# A minibinder against a cupin type-2 domain-containing protein

The target was a cupin type-2 domain-containing protein from Pseudomonadota.

Target sequence: MQVKPLIAGDAMTLLEIHYAAGSGAQPHAHDHESVIYVVHGRIKTQIGTETHSLGAGDACRHPAGETHAVEALEDTVIVEIKSPPPHLGDLFGK

Starting binder: GSSNAPSLEIKFTFEGKTYTLFLVEIKKNIYRPLMVADENGFEVAFSEKDGKEAFKKLKEQNPDKYFEVDEKTGLLKVRPLNQ

This is the structural model for those sequences.
């Protein structure tokens, strides 16, 4: 996984993320909302009980506080917006 | 102009697994956390219980750096310890 912070704004953070096939995000939740846009490749995302497959040009939203997961079905590049910007507690607990 | 923000990656181990904390600098020595990834390329988040201990391990394993958490904002001050 490569993580490239493109913009660190006051209200949101914009990331470019490169996933190797078979990598992704383990099931988790955080206090910020995120939006994902697929630049190349394909991901499978689970949001609560729903599963979606997204290819290049597709987007999805991970609501704040909702458990979600991501699996790269092939080598994939996404752009992700996190809003509000992540708090350390989102990553390591309170 | 340039779109890339300055970044910092901090590796640590917790319970026999290696992780990377991804950070972006928003002011001199002030970092916004972005995510934690495991060694298999998965984004993870720690439970409240494990998270406190994992962050303690991160600090212990990076003794060349000074860390200060702003609990109100969730930002992290990180600077090298100079000699």
């Amino acid at each position: 996984m490569q993580v490239k912070p493109l913009i660190a704004g006051d209200a949101m953070t914009l990331l470019e993320i490169h996933y190797a096939a078979g990598s992704g995000a383990q099931p988790h939740a955080h206090d910020h909302e995120s939006v994902i846009y697929v630049v190349h490749g394909r991901i499978k995302t689970q949001i609560g009980t729903e599963t979606h497959s997204l290819g290049a040009g597709d987007a999805c939203r991970h609501p704040a506080g909702e458990t979600h997961a991501v699996e790269a079905l092939e080598d994939t590049v996404i752009v992700e917006i996190k809003s509000p910007p992540p708090h350390l507690g989102d990553l390591f607990g309170k | 102009g340039s779109s890339n923000a300055p970044s910092l990656e901090i590796k640590f181990t917790f319970e026999g697994k290696t992780y990377t904390l991804f950070l972006v600098e928003i002011k001199k020595n002030i970092y916004r956390p972005l995510m934690v990834a495991d060694e298999n390329g998965f984004e993870v988040a720690f439970s409240e219980k494990d998270g406190k201990e994992a962050f303690k391990k991160l600090k212990e394993q990076n003794p060349d750096k000074y860390f200060e958490v702003d609990e109100k904002t969730g930002l992290l001050k990180v600077r090298p310890l100079n000699q």

All structures and effects on binding described here were computed, not measured.

## The amino terminus and strand 3

Round 1 introduced S3E into the starting design, the current lead at the outset. The binder's S3 lay in a loop and only grazed target L6 and I7. The variant was predicted to bind about as well as the lead and was not kept. Glutamate brushed the same residues just as lightly, which suggested that this position contributed little.

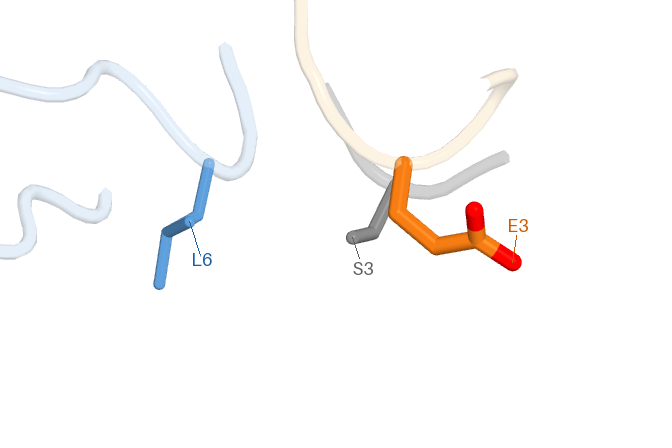
S3E near target L6, with the old side chain in gray, the new one in orange and target residues in blue. Only one of the repeated predictions is pictured each time, with dashes for its possible hydrogen bonds; a bond that most other predictions lack is treated as absent in the text.

Round 2 paired L34M with L58W. The binder's L34, in strand 3, rested on target P5 and L15, while its helical L58 scarcely reached target F92. In the presence of both substitutions, predicted binding was greatly diminished. Methionine added target T13 and tryptophan met F92, but binder V36 and F46 lost their contacts with target L91, which binder P33 now touched. The new side chains may have disturbed a close fit, though neither could be blamed alone.

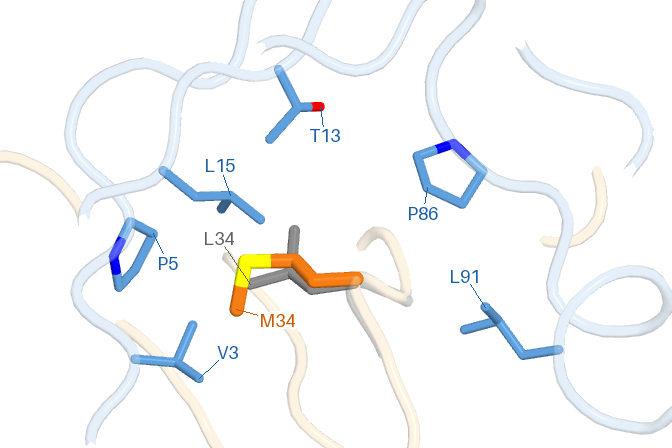
L34M among target V3, P5, T13, L15, P86 and L91.

Round 3 combined M35F and E48Q. The binder's M35, in strand 3, lay against target M1, V3 and I17, and its loop residue E48 against G93 and K94. The computed result was a regression from the current lead. Phenylalanine also reached target L15, glutamine kept the old contacts, and binder E43 gained a hydrogen bond to target H30. These contacts did not explain the decline.

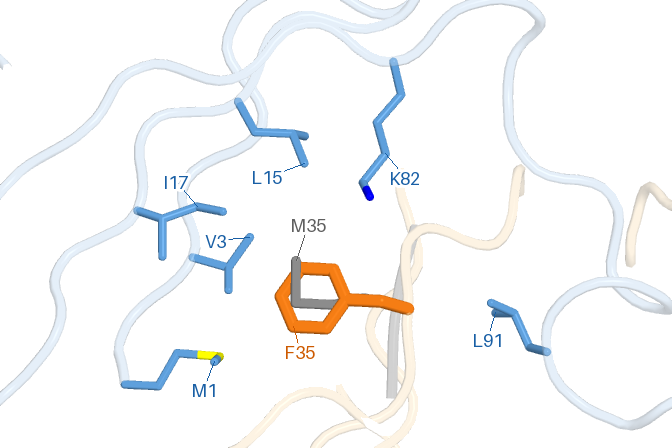
M35F among target M1, V3, L15, I17, K82 and L91.

## Strand 1 and the loops

Round 4 tested F12V and F46V. Both binder phenylalanines, in strand 1 and a loop respectively, touched target F92, and F46 also made a backbone hydrogen bond with target L91. With the valines installed, the design was expected to be an inferior binder. V46 kept its contacts, but V12 hardly reached F92, and binder E71 lost a hydrogen bond to target H87. The smaller side chains probably covered the F92 ring less completely.

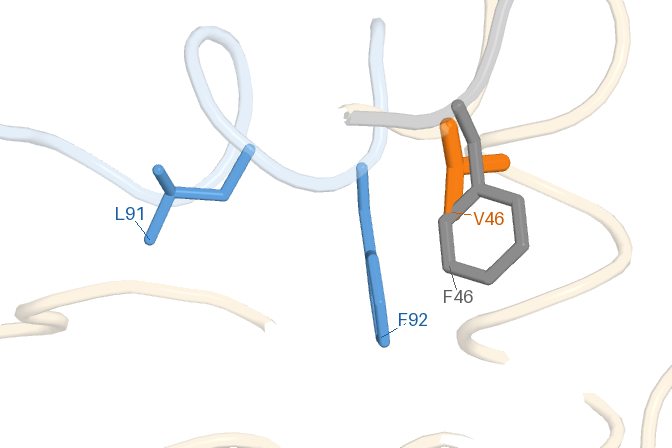
F46V beside target L91 and F92.

Round 5 made T13I and R79I, in binder strands 1 and 5, where neither original residue had a persistent contact with the target. The variant was predicted to match the current lead, which stayed in place. Neither isoleucine engaged the target, so the added hydrophobic surface apparently had nothing to bind.

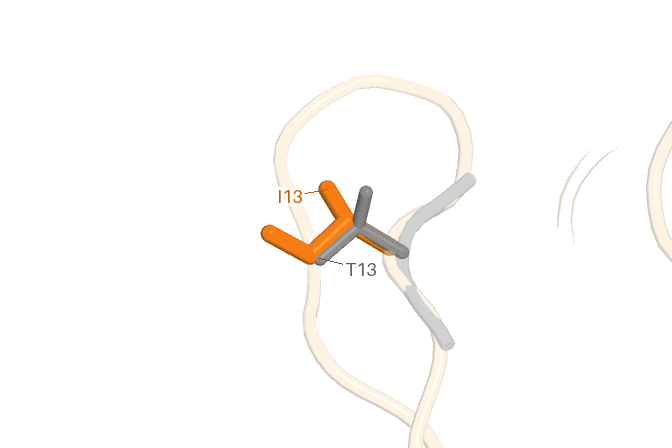
T13I, with no target residue close enough to be drawn.

Round 6 brought together two loop substitutions, A5L and E48D. The binder's A5 only skimmed target P5, and E48 lay along target G93 and K94. In their presence, predicted binding was enhanced, and the variant became the current lead. L5 nestled against target residues P5 through A8 and formed a backbone hydrogen bond with P5. D48 retained the old contacts and added a hydrogen bond to the K94 backbone. A larger nonpolar surface and a shorter polar side chain could each have helped, but their shares were not separated.

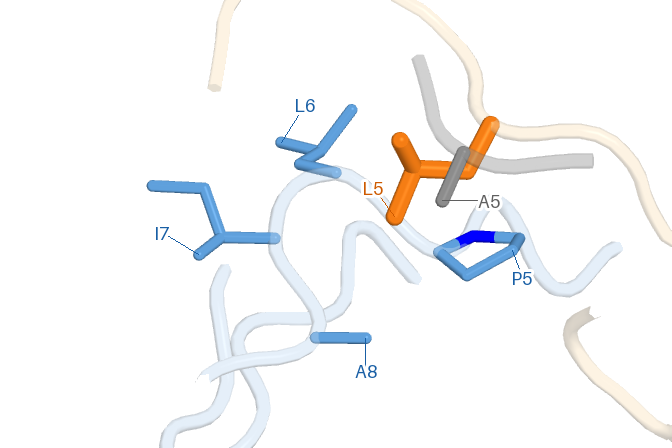
A5L alongside target P5, L6, I7 and A8.

## The sheet, the helix and the loop between them

Round 7 introduced F22H and L34P. The binder's F22, in strand 2, covered target V3, and L34 sat on target P5 and L15. The prediction was a large regression from the current lead. No reliable bound arrangement emerged, so new contacts could not be assigned. Proline lacks the backbone NH used in strand pairing, and histidine is more polar than phenylalanine, so either might have undermined this hydrophobic face.

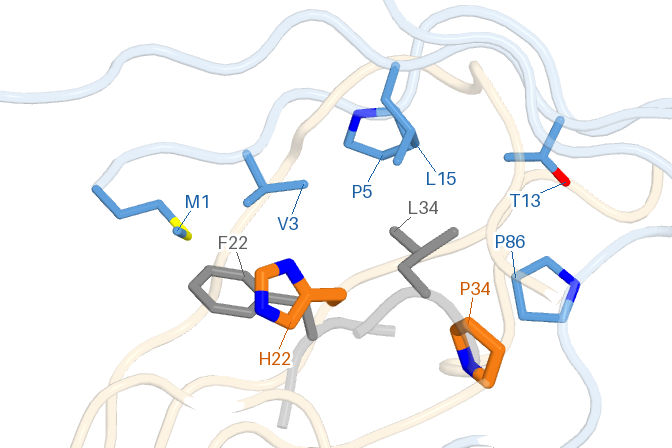
L34P and F22H laid onto the earlier design's pose, near target M1, V3, P5, T13, L15 and P86.

Round 8 paired F42V with D48L. The binder's loop residue F42 stretched along target G22 through Q26, while D48 hydrogen-bonded to the backbone of target K94. With both installed, the binder was modelled as inferior to the current lead. Valine no longer reached G22, and leucine touched G93 and K94 without the hydrogen bond. Reduced coverage of the glycine-rich target loop, the missing polar contact, or both could have been responsible.

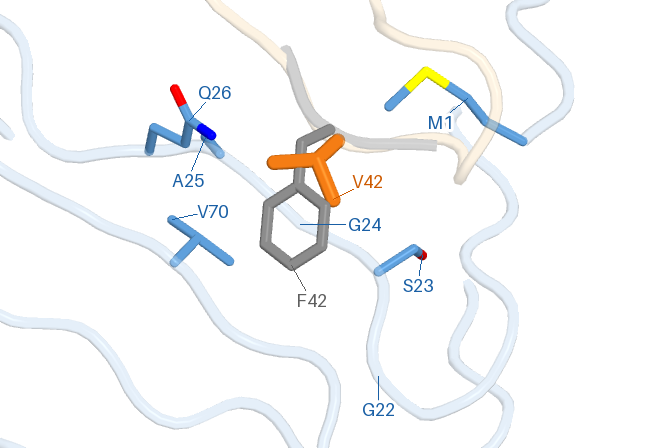
F42V near target M1, G22 through Q26, and V70.

Round 9 combined L58E and T73R. The binder's helical L58 and loop residue T73 made only glancing contact with target F92 and H87, respectively. The variant was expected to bind far less tightly than the current lead. Neither new residue held a target contact. Binder F46 gained backbone hydrogen bonds, but F12 and L21 lost target F92, and V36 lost L91. A charge at position 58 may have unsettled the nonpolar pocket around F92, although T73R could also have contributed.

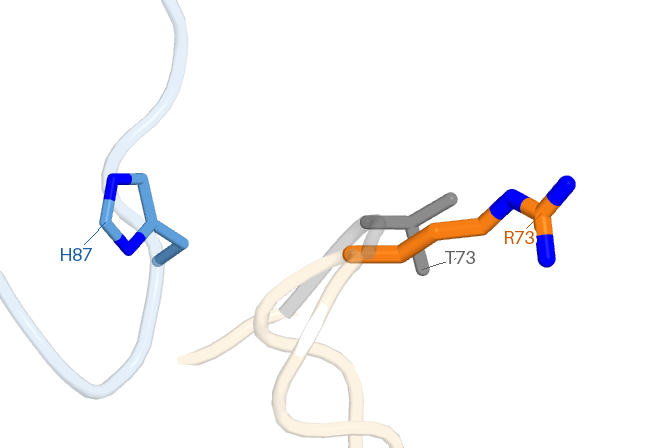
T73R near target H87.

Round 10 changed only V36N, in binder strand 3, where valine pressed against target L91 and F92. In the presence of asparagine, predicted binding fell steeply. The complex could not be modelled with confidence. The likely cause was a polar amide in a nonpolar site, combined with the loss of a branched residue well suited to a strand.

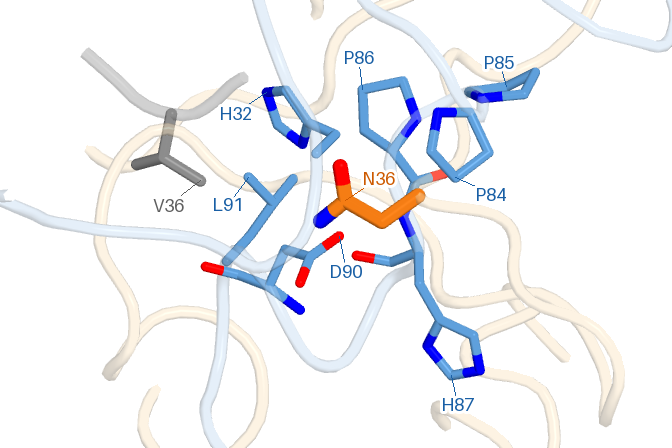
V36N laid onto the earlier design's pose, near target H32, P84 through H87, D90 and L91.

Round 11 tested F42N with D48E. The binder's F42 spanned target G22 through Q26, and D48 held the backbone of target K94. The computed outcome was a regression from the current lead. N42 hydrogen-bonded to the G24 backbone but gave up the ring's broad contact, while binder G41 lost its bond to G24 and V44 lost target Q26. E48 lacked the bond to K94. One new polar contact apparently could not offset these losses.

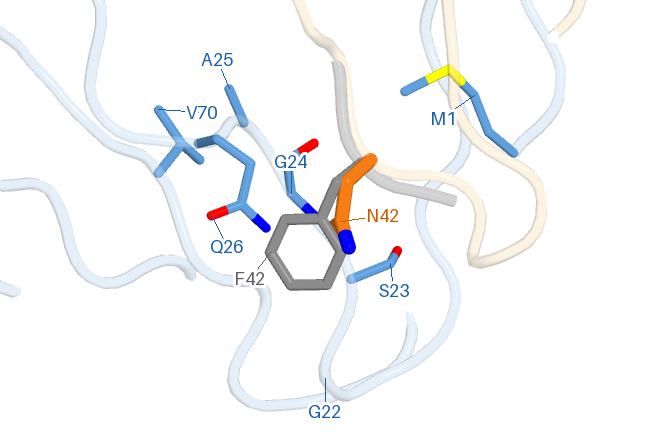
F42N near target M1, G22 through Q26, and V70.

## Around target L88 and F92

Round 12 made R32A and F46K. The binder's R32, in strand 3, touched target P85 and hydrogen-bonded to the G9 backbone, while F46 engaged target L91 and F92. With these installed, the design was predicted to be a much poorer binder. A32 made no lasting contact, and nearby binder residues lost their hold on target A8 and L88. K46 kept its contacts and added a backbone bond to target G93. Losing the arginine's reach, or placing a charge beside F92, may have outweighed that gain.

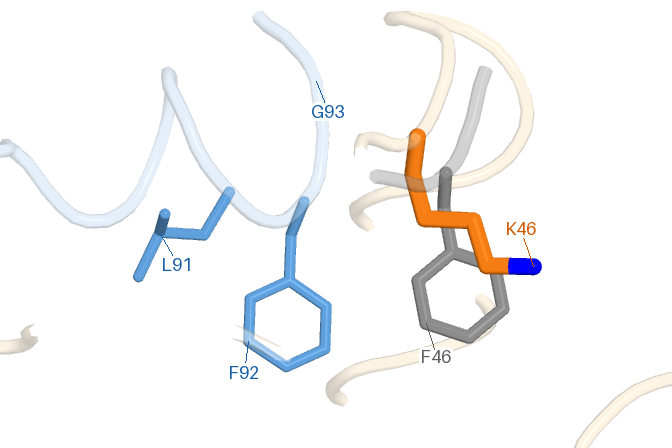
F46K beside target L91, F92 and G93.

Round 13 introduced F12Y alone, at the strand 1 position where the binder's phenylalanine met target F92. The variant was expected to bind far more weakly than the current lead. Tyrosine made no stable contact with the target. Its hydroxyl probably found neither room nor a partner in the pocket. Together with the valine tried earlier, this suggested a need for a large, wholly nonpolar side chain.

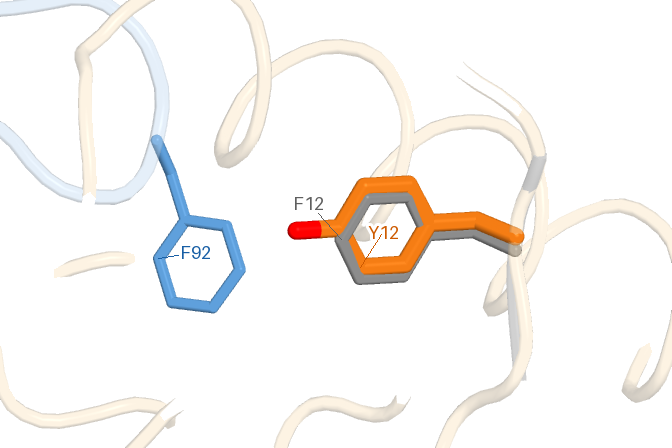
F12Y near target F92.

Round 14 made the single substitution L76W in binder strand 5, where leucine had no sustained target contact. In its presence, modelled binding was enhanced, and this variant became the current lead. Tryptophan reached target L88. Binder R32 gained target T13, P33 gained L91, and F46 gained a backbone bond to G93, while some contacts with target A8 and F92 lapsed. The larger ring probably bridged a gap to L88 that leucine could not span.

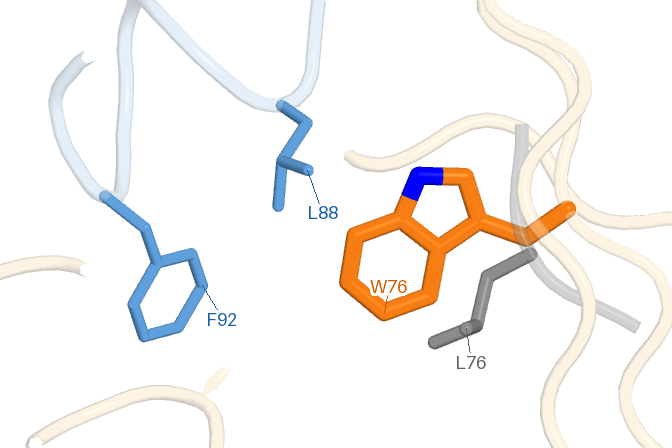
L76W beside target L88 and F92.

Round 15 paired A54L with K72R. The binder's helical A54 sat against target F92, and its loop residue K72 lightly touched target H87. The prediction was a severe regression from the current lead. L54 still met F92, as W76 now did too, but R72 had no regular partner, and binder F46 and D48 lost their contacts with target G93. Leucine may have crowded F92 and displaced the target's tail, though its effect was not isolated.

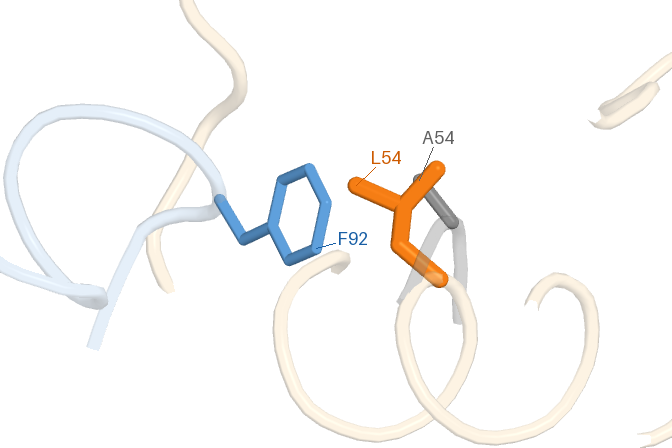
A54L beside target F92.

## Facing target G24 and L91

Round 16 combined the loop substitutions E43G and E71Q. The binder's E43 made backbone hydrogen bonds with target G24 and Q26, touched A25 and H28, and formed a salt bridge with K82 despite the like charge of nearby E80. Binder E71 merely grazed target H87 and L88. With both changes installed, the binder was predicted to be inferior. Glycine kept only the backbone bonds, binder G41 lost its bond to G24, and Q71 remained peripheral. The missing salt bridge and a more flexible loop were plausible causes.

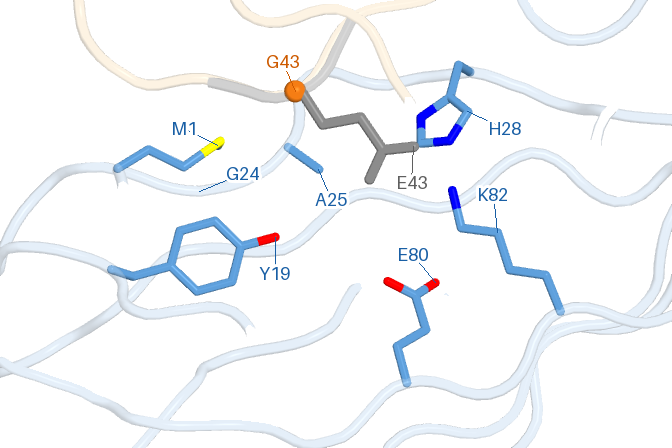
E43G near target Y19, G24, A25, H28, E80 and K82.

Round 17 tested S3D and P33I. The binder's S3 brushed target K4 and L6, and P33, in strand 3, rested on target L91. The variant was expected to bind less tightly than the current lead. D3 drifted out of contact, whereas I33 added target P86 and H87. Binder V36 regained L91, but R32 lost target T13. The contacts offered no clear explanation, although proline may have helped set the local backbone shape.

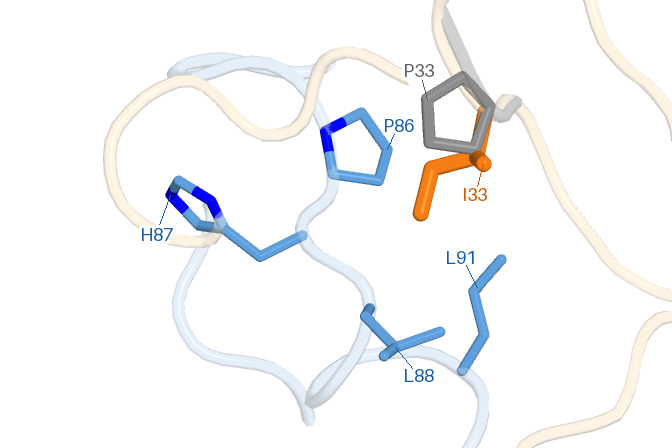
P33I among target P86, H87, L88 and L91.

Round 18 joined F42N with G51L. The binder's F42 lay along target G22 through Q26, and its helical G51 barely approached target F92. In the presence of this pair, predicted binding was sharply diminished. N42 engaged only G24, and binder G41 again lost its bond there. L51 reached target L91 and F92, but binder F12 lost F92. Leucine may have intruded on the pocket, adding to the likely cost of removing the F42 ring.

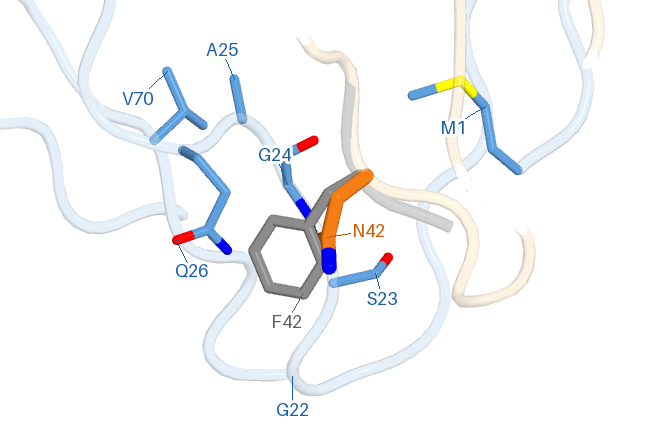
F42N near target M1, G22 through Q26, and V70.

## What the target asks of a binder

The best design overall came from round 14 and carried A5L, E48D and L76W. It was predicted to bind far better than the starting design, with a confidently modelled interface, although binder L5 now retained only its contact with target I7.

Final binder: GSSNLPSLEIKFTFEGKTYTLFLVEIKKNIYRPLMVADENGFEVAFSDKDGKEAFKKLKEQNPDKYFEVDEKTGLWKVRPLNQ

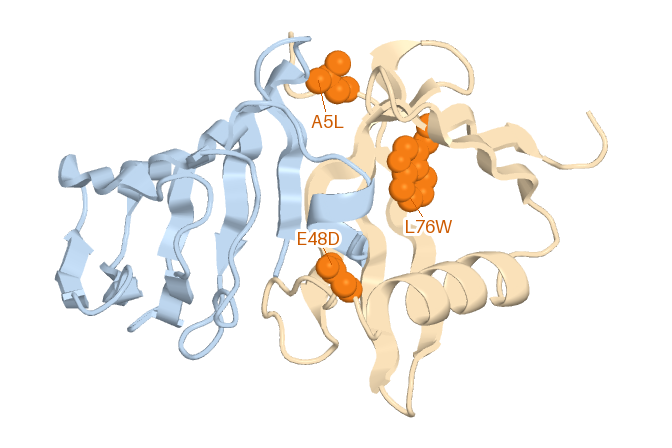
The final complex, with the target in pale blue, the binder in pale orange and the side chains that differ from the start as orange spheres.

The predictions favored a snug, nonpolar enclosure for target F92, built from binder F12, V36, F46 and L58, with small residues at 51 and 54. Tryptophan at binder position 76 extended this surface to target L88. The clearest evidence came from the single substitutions at 12, 36 and 76, and most other preferences were inferred from pairs.

On the target's first strands, the predictions favored keeping binder F22, L34 and M35 as hydrophobic cover for V3, P5, L15 and I17, with leucine at binder position 5 and the R32 and P33 pair nearby. Along target G22 through Q26, they favored an aromatic ring at binder position 42 and a glutamate at 43 that could reach target K82. A short aspartate at binder position 48 suited the backbone of target K94.

The changes to avoid, by these predictions, were polar groups or extra helix bulk around target F92, proline at binder position 34, and smaller side chains at 32, 42 and 43. Additional contacts alone did not ensure better predicted binding, particularly when they came at the expense of existing ones.